# A nanobody against an archaeal ParE toxin

The target, the ParE toxin of an archaeal parDE toxin-antitoxin system: MLLNIMYEIRSIPLFDDVFSKIIPLNKQDDFKRRILKLSENPYAGKPLGYKYLREIKLDKFRVYYMVFDKEVIVLLITVSDKKTQKKTIDFIKQNTHLFKEIVKNINNKGVM

The starting nanobody: QVQLQESGGGLVQAGGSLRLSCAASGNTDSISFMGWYRQAPGKEREFVAGIFYSEPIKADSVKGRFTISRDNAKNTVYLQMNSLKPEDTAVYYCAAFPYTPPGTYWGQGTQVTVSS

Co-folded model of the target and the binder:
Amino acid sequence: MLLNIMYEIRSIPLFDDVFSKIIPLNKQDDFKRRILKLSENPYAGKPLGYKYLREIKLDKFRVYYMVFDKEVIVLLITVSDKKTQKKTIDFIKQNTHLFKEIVKNINNKGVM
Amino acid sequence: QVQLQESGGGLVQAGGSLRLSCAASGNTDSISFMGWYRQAPGKEREFVAGIFYSEPIKADSVKGRFTISRDNAKNTVYLQMNSLKPEDTAVYYCAAFPYTPPGTYWGQGTQVTVSS
Repeated sequence: MLLNIMYEIRSIPLFDDVFSKIIPLNKQDDFKRRILKLSENPYAGKPLGYKYLREIKLDKFRVYYMVFDKEVIVLLITVSDKKTQKKTIDFIKQNTHLFKEIVKNINNKGVM
Repeated sequence: QVQLQESGGGLVQAGGSLRLSCAASGNTDSISFMGWYRQAPGKEREFVAGIFYSEPIKADSVKGRFTISRDNAKNTVYLQMNSLKPEDTAVYYCAAFPYTPPGTYWGQGTQVTVSS
């Protein structure tokens, strides 16, 4: 049996900021551990119209991320609760080009 | 809750330059991104350039020709457009993305027309 390829989990400042503000402090370590499982199974989340754009559900919250197979990166985009889910998905879909450009800059500045 | 005012558009000959400005007012504290999109007739609105937190980001089509900058004290972003081509002709919209609550705010747009 071949070993799974491990994706690097990276976040953008938007994710870090929103996660710290809306996820209860006593759940943040557990949620981070559950998010890290994406490194072994990046496609575990529900697709959001594109194969590379996914959400996972962590209790009442959703974590949104993009999978970059060539770069072997999972990019954490942002978080929502159920009430703001639709607006958050619409925002992400409108701006996927922005997040793709961010990954290009990560690749260029740092060694994968 | 966020108002955006663009300025600086106009008519210019190919090879020329223009500088667009966009000032944000209202509830600006949670704006994570400010930048520029454009829409040519019959086409979808497309990203041009912006500043995400402190990082300038540009579409490939404008790298080397356009420069994005920000004056945080004025909550204003500037798009310096050099070496303009007729295909840059579009209505240019300023956008701001607050995250609390998440949303997208647009200016009314400013016309840029590049004649050959």

The site was mostly helical, with the target's Pro13, Leu14 and Asp17 on one side and its stretch from Lys87 to Asn105 on the other. Numbering is sequential along each chain and follows no antibody scheme. Each step was compared with the incumbent, the best design up to then. All structures and binding effects here are a model's predictions, presumably reasonable but never measured.

## Step 1: A59W

The computed verdict on A59W was that it destabilized binding. Ala59, in the binder's CDR2, only grazed the target's Glu101, and with tryptophan the complex could not be placed reliably. The bulky indole may have had too little room.

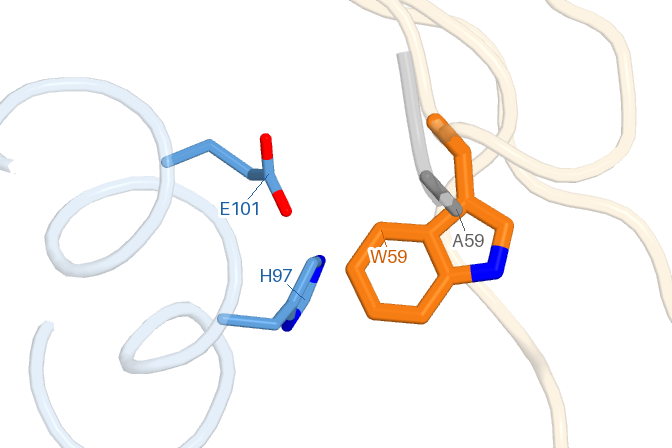
A59W near the target's His97 and Glu101, with the old side chain gray, the new one orange and target residues blue. Throughout, dashed lines are the polar contacts of just the one model drawn; the text counts only contacts that most of the models share.

## Step 2: F52D+T104I

With F52D+T104I, the binder was expected to bind far less tightly. Its CDR2 Phe52 had covered the target's Ile12, Pro13, Leu14 and Ile102, while its CDR3 Thr104 brushed the target's Phe91 and Gln94. No dependable binding mode emerged. Aspartate seemed ill suited to that greasy patch, but this step could not separate the swaps.

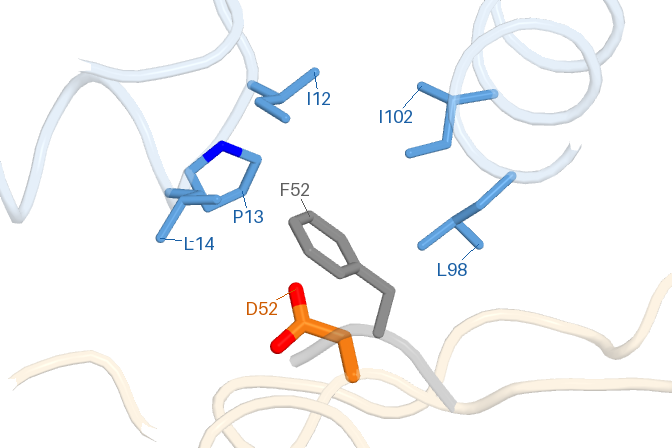
F52D, laid onto the earlier design's pose, with the target's Ile12, Pro13, Leu14 and Ile102.

## Step 3: F97Y+P102S

When F97Y+P102S went into the binder, predicted affinity fell. In CDR3, Phe97 had rested against the target's Phe91 and Asn95, and Pro102 against its Thr84. The variant's pose was uncertain, and either the added hydroxyl or a loop loosened by losing proline could have been responsible.

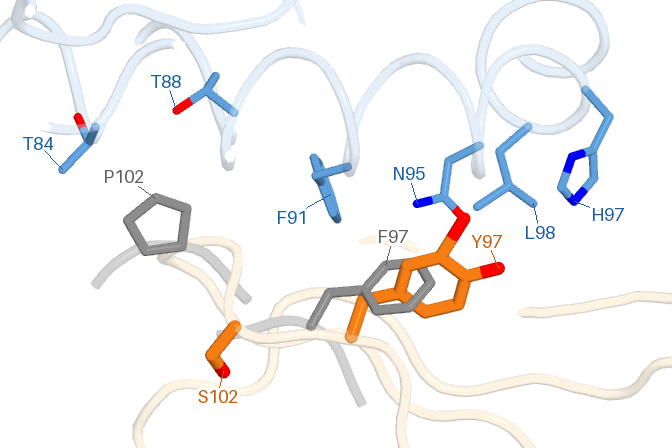
F97Y+P102S beside the target's Thr84, Thr88, Phe91 and Asn95.

## Step 4: F52D

Under F52D alone, the modelled interface became much weaker, again without a trustworthy pose. This swap was therefore enough for a large loss. It probably removed nonpolar packing and asked a charge to shed its water against hydrocarbon.

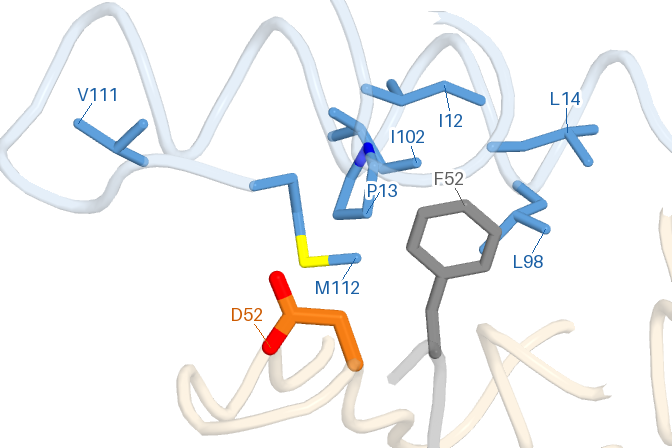
F52D among the target's Ile12, Pro13, Leu14, Leu98 and Ile102.

## Step 5: F52V

The predicted interaction suffered badly with F52V, and the binder found no settled orientation. Valine is hydrophobic but short. Taken with the aspartate result, this suggested that the target's patch around Pro13 needed the reach and broad face of phenylalanine.

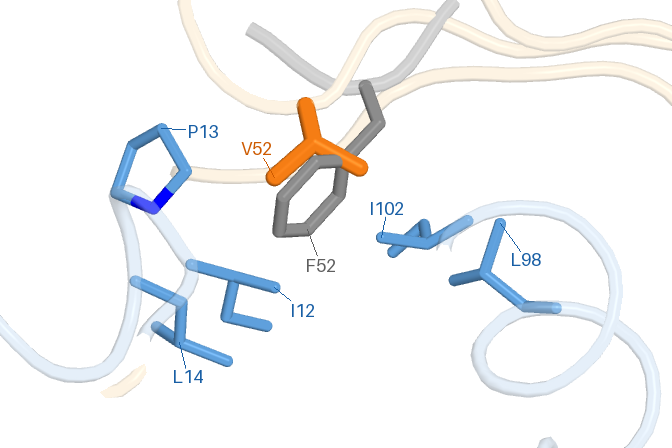
F52V facing the target's Ile12, Pro13, Leu14 and Ile102.

## Step 6: Y53R

The model estimated that Y53R boosted binding, and it became the incumbent. In CDR2, Tyr53 had lain on the target's Pro13 and Leu14 and hydrogen-bonded to its Asp17. Arginine traded these contacts for a salt bridge to Asp17, plausibly a better match for an acidic partner. Elsewhere, the backbone of the binder's framework Phe47 gained a hydrogen bond to the target's His97, while the binder's Asp60 lost its salt bridge to the target's Lys104.

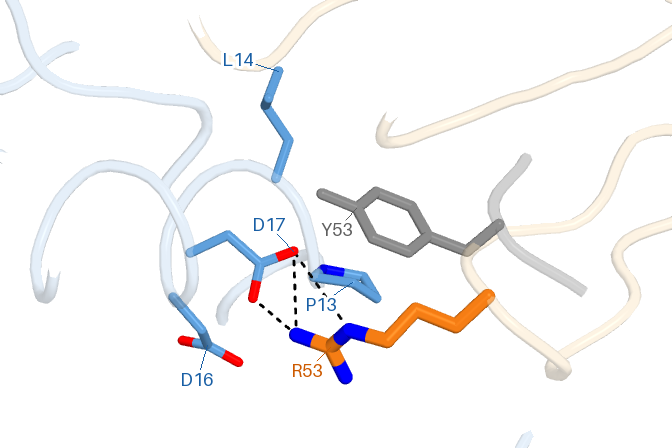
Y53R with the target's Pro13, Leu14, Asp16 and Asp17.

## Step 7: F97T

F97T was predicted to be destabilizing for binding. The binder's Phe97 had by now spanned the target's Phe91, Asn95 and Leu98, whereas threonine reached only Phe91. The small polar side chain probably left this surface underfilled, and the binder's Phe47 also lost its backbone hydrogen bond.

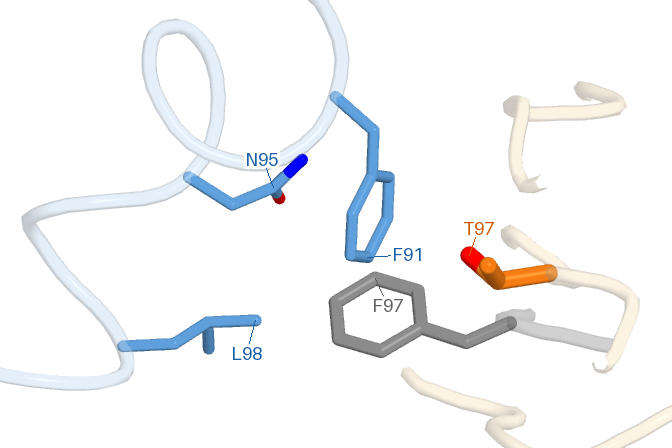
F97T opposite the target's Phe91, Asn95 and Leu98.

## Step 8: G103T

With G103T, tighter binding was expected, and the swap was carried forward alongside Y53R. This CDR3 position only skimmed the target's Phe91 before and after, so direct contact did not explain the gain. Threonine may have restrained the loop, since the binder's neighboring Pro102 left the target's Thr84 and settled against Phe91. The binder's Glu46 also met the target's His97.

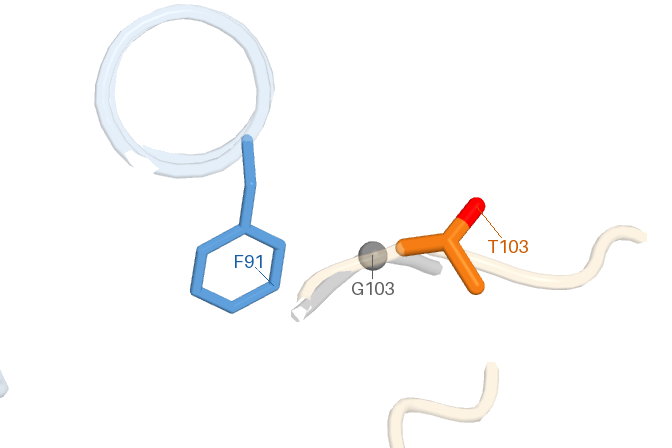
G103T near the target's Phe91.

## Step 9: R53Q+F97H

Putting R53Q+F97H into the binder made predicted affinity fall sharply. Neutral glutamine gave up the salt bridge to the target's Asp17 and found no lasting partner. Histidine kept the target's Phe91 and hydrogen-bonded to its Asn95, but lost its Leu98. The binder's Glu46 and Phe47 also let go of the target's His97. Either swap could have contributed.

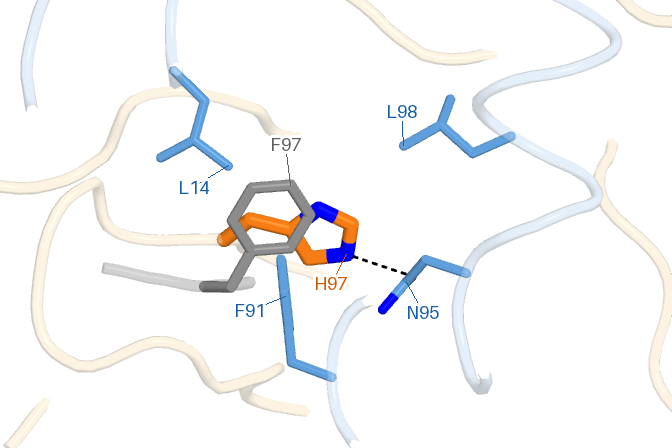
F97H, from the double swap, with the target's Leu14, Phe91, Asn95 and Leu98.

## Step 10: F33L

Under F33L, the computed interface became far weaker. Phe33, in CDR1, had leaned on the target's Leu98, and with leucine the model could not dock the binder convincingly. The ring may have supplied a shape that leucine could not, or braced the nearby loops.

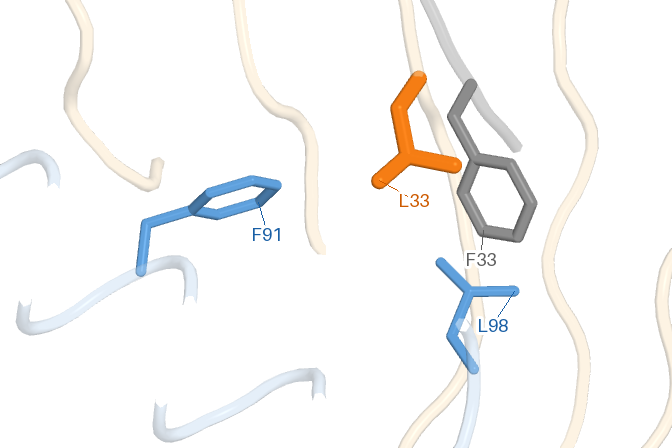
F33L beside the target's Phe91 and Leu98.

## Step 11: F97H

The modelled interaction suffered greatly with F97H alone, so the swap was costly even with the binder's Arg53 in place. Histidine held the target's Phe91 but lost its Asn95 and Leu98. A smaller, more polar ring was apparently a poor substitute on this largely nonpolar surface.

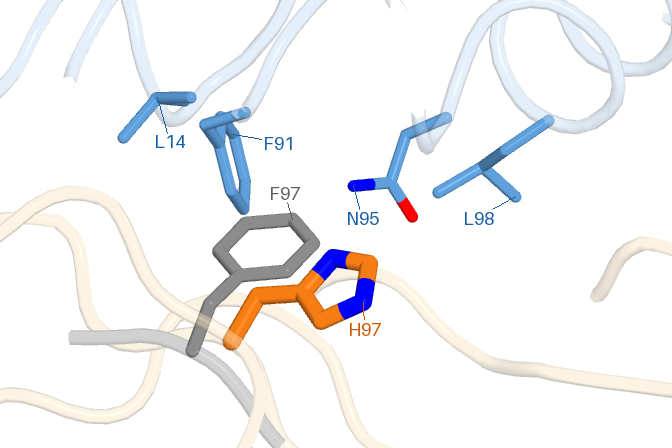
F97H alone, with the target's Leu14, Phe91, Asn95 and Leu98.

## Step 12: I57T+P102G

By the model's estimate, I57T+P102G diminished binding. In CDR2, threonine kept the contact that Ile57 had made with the target's Ile102 and added its Glu101. In CDR3, Pro102 had fitted against the target's Lys87, Thr88 and Phe91, which glycine hardly reached. Lost packing and a floppier loop were a plausible cause, although neither swap was tested alone.

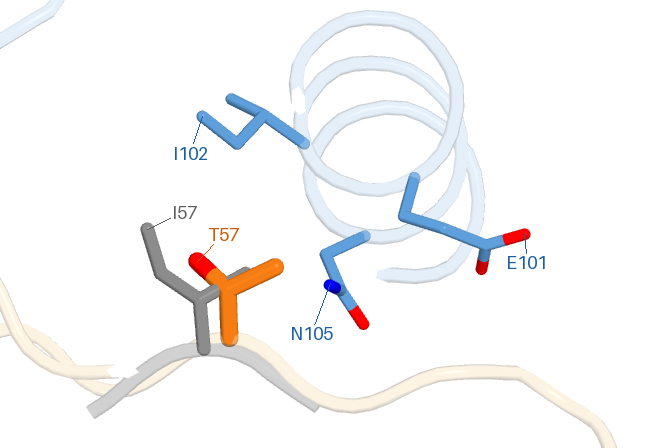
I57T with the target's Glu101, Ile102 and Asn105.

## Step 13: S32F+F97Y

The computed verdict on S32F+F97Y was strong destabilization. In CDR1, phenylalanine turned a glancing contact with the target's Leu14 into real packing. Tyrosine kept the target's Phe91, Asn95 and Leu98 and added a hydrogen bond to Asn95. These local gains did not explain the result. However, the binder's framework Tyr37 switched its hydrogen bond from the target's Asn95 to His97, and the binder's Phe47 lost its backbone bond, suggesting a shifted fit.

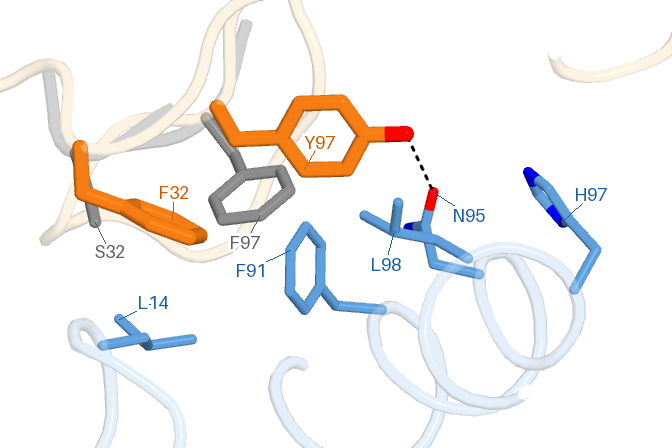
S32F+F97Y with the target's Leu14, Phe91, Asn95, His97 and Leu98.

## Step 14: K58Y+P101S

With K58Y+P101S, the binder was expected to bind more tightly, and both swaps joined the incumbent. In CDR2, Lys58 had made a backbone hydrogen bond to the target's Asn105, whereas tyrosine merely brushed Asn105 and Glu101. The binder's position 101, in CDR3, had no persistent contact either way. Its Phe97 did gain the target's Leu14, so the benefit may have been indirect, and neither swap could be credited alone.

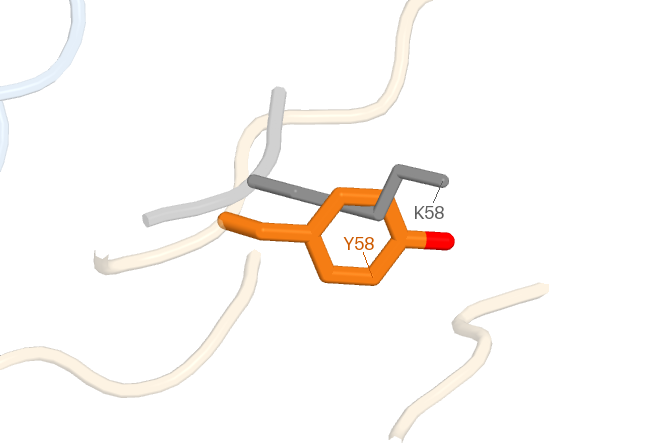
K58Y, with no target residue near enough to be drawn.

## Step 15: F97L+T100L

Once F97L+T100L was introduced, predicted affinity dropped steeply. Leucine at the binder's position 97 retained the target's Phe91 and Asn95 but lost its Leu14 and Leu98. Nearby in CDR3, Thr100 had just grazed the target's Lys21, and leucine there packed against both Val18 and Lys21. That added contact perhaps could not make up for the missing ring.

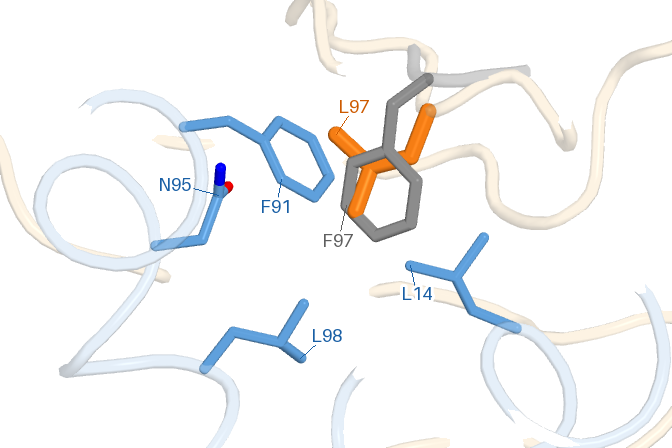
F97L with the target's Leu14, Phe91, Asn95 and Leu98.

## Step 16: I57F+T104W

Under I57F+T104W, the modelled interface became much weaker and no credible pose remained. The binder's Ile57 had nestled against the target's Leu98, Glu101 and Ile102, and its Thr104 had hydrogen-bonded to the target's Gln94 and Asn95. Either larger ring might have crowded the interface, and tryptophan also removed a hydroxyl.

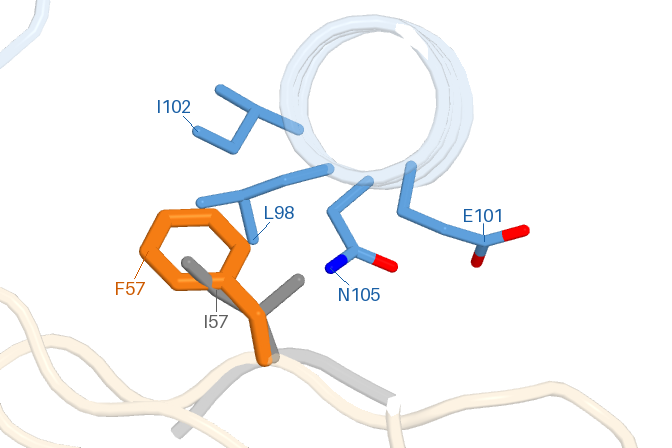
I57F against the target's Leu98, Glu101, Ile102 and Asn105.

## Step 17: T100L

The predicted interaction suffered with T100L alone. Leucine again reached the target's Val18 and Lys21, but the binder's Phe97 lost the target's Leu14, as though the loop had shifted. The loss was smaller than in step 15, suggesting that F97L had added a penalty there.

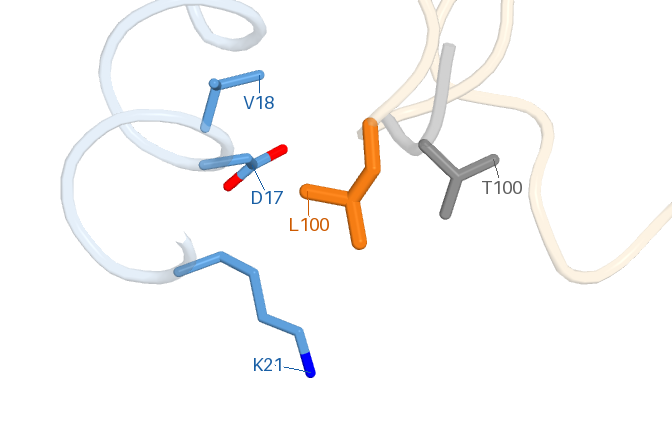
T100L beside the target's Asp17, Val18 and Lys21.

## The design with Y53R+K58Y+P101S+G103T

The best design came from step 14. It had a confidently modelled interface and was predicted to bind far better than the start.

Its sequence: QVQLQESGGGLVQAGGSLRLSCAASGNTDSISFMGWYRQAPGKEREFVAGIFRSEPIYADSVKGRFTISRDNAKNTVYLQMNSLKPEDTAVYYCAAFPYTSPTTYWGQGTQVTVSS

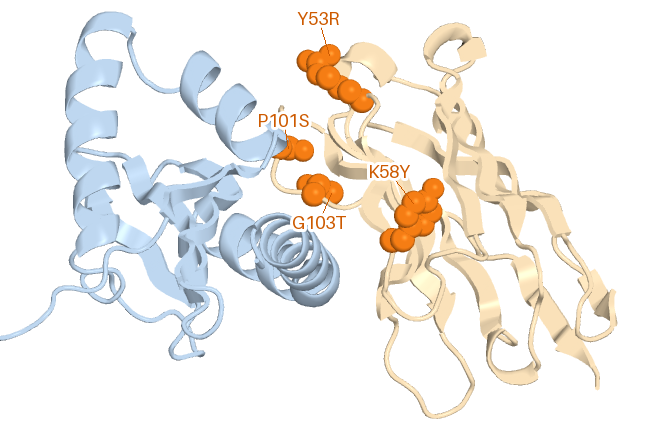
The whole final complex, with the target pale blue, the binder pale orange and the side chains that differ from the start as orange spheres.

## What this target wants

The predictions favored phenylalanine at three binder positions: 33 against the target's Leu98, 52 against its Pro13, and 97 across its Leu14, Phe91, Asn95 and Leu98. Smaller replacements, even hydrophobic ones, fared worse, as did both pairs containing F97Y.

Around that core, the favored design kept nonpolar Ile57 on the target's Leu98 and Ile102, and Pro102 on its Lys87, Thr88 and Phe91. The binder's Thr104 and Tyr37 hydrogen-bonded to the target's Asn95, and its Phe47 held the target's His97, although none of these binder positions was tested singly.

The predictions also preferred arginine at binder position 53, though its salt bridge to the target's Asp17 was not among the final contacts, along with threonine at 103 and the pair of Tyr58 and Ser101. They disfavored aspartate at 52, tryptophan at 59 and leucine at 100, where extra packing came at the apparent expense of the core.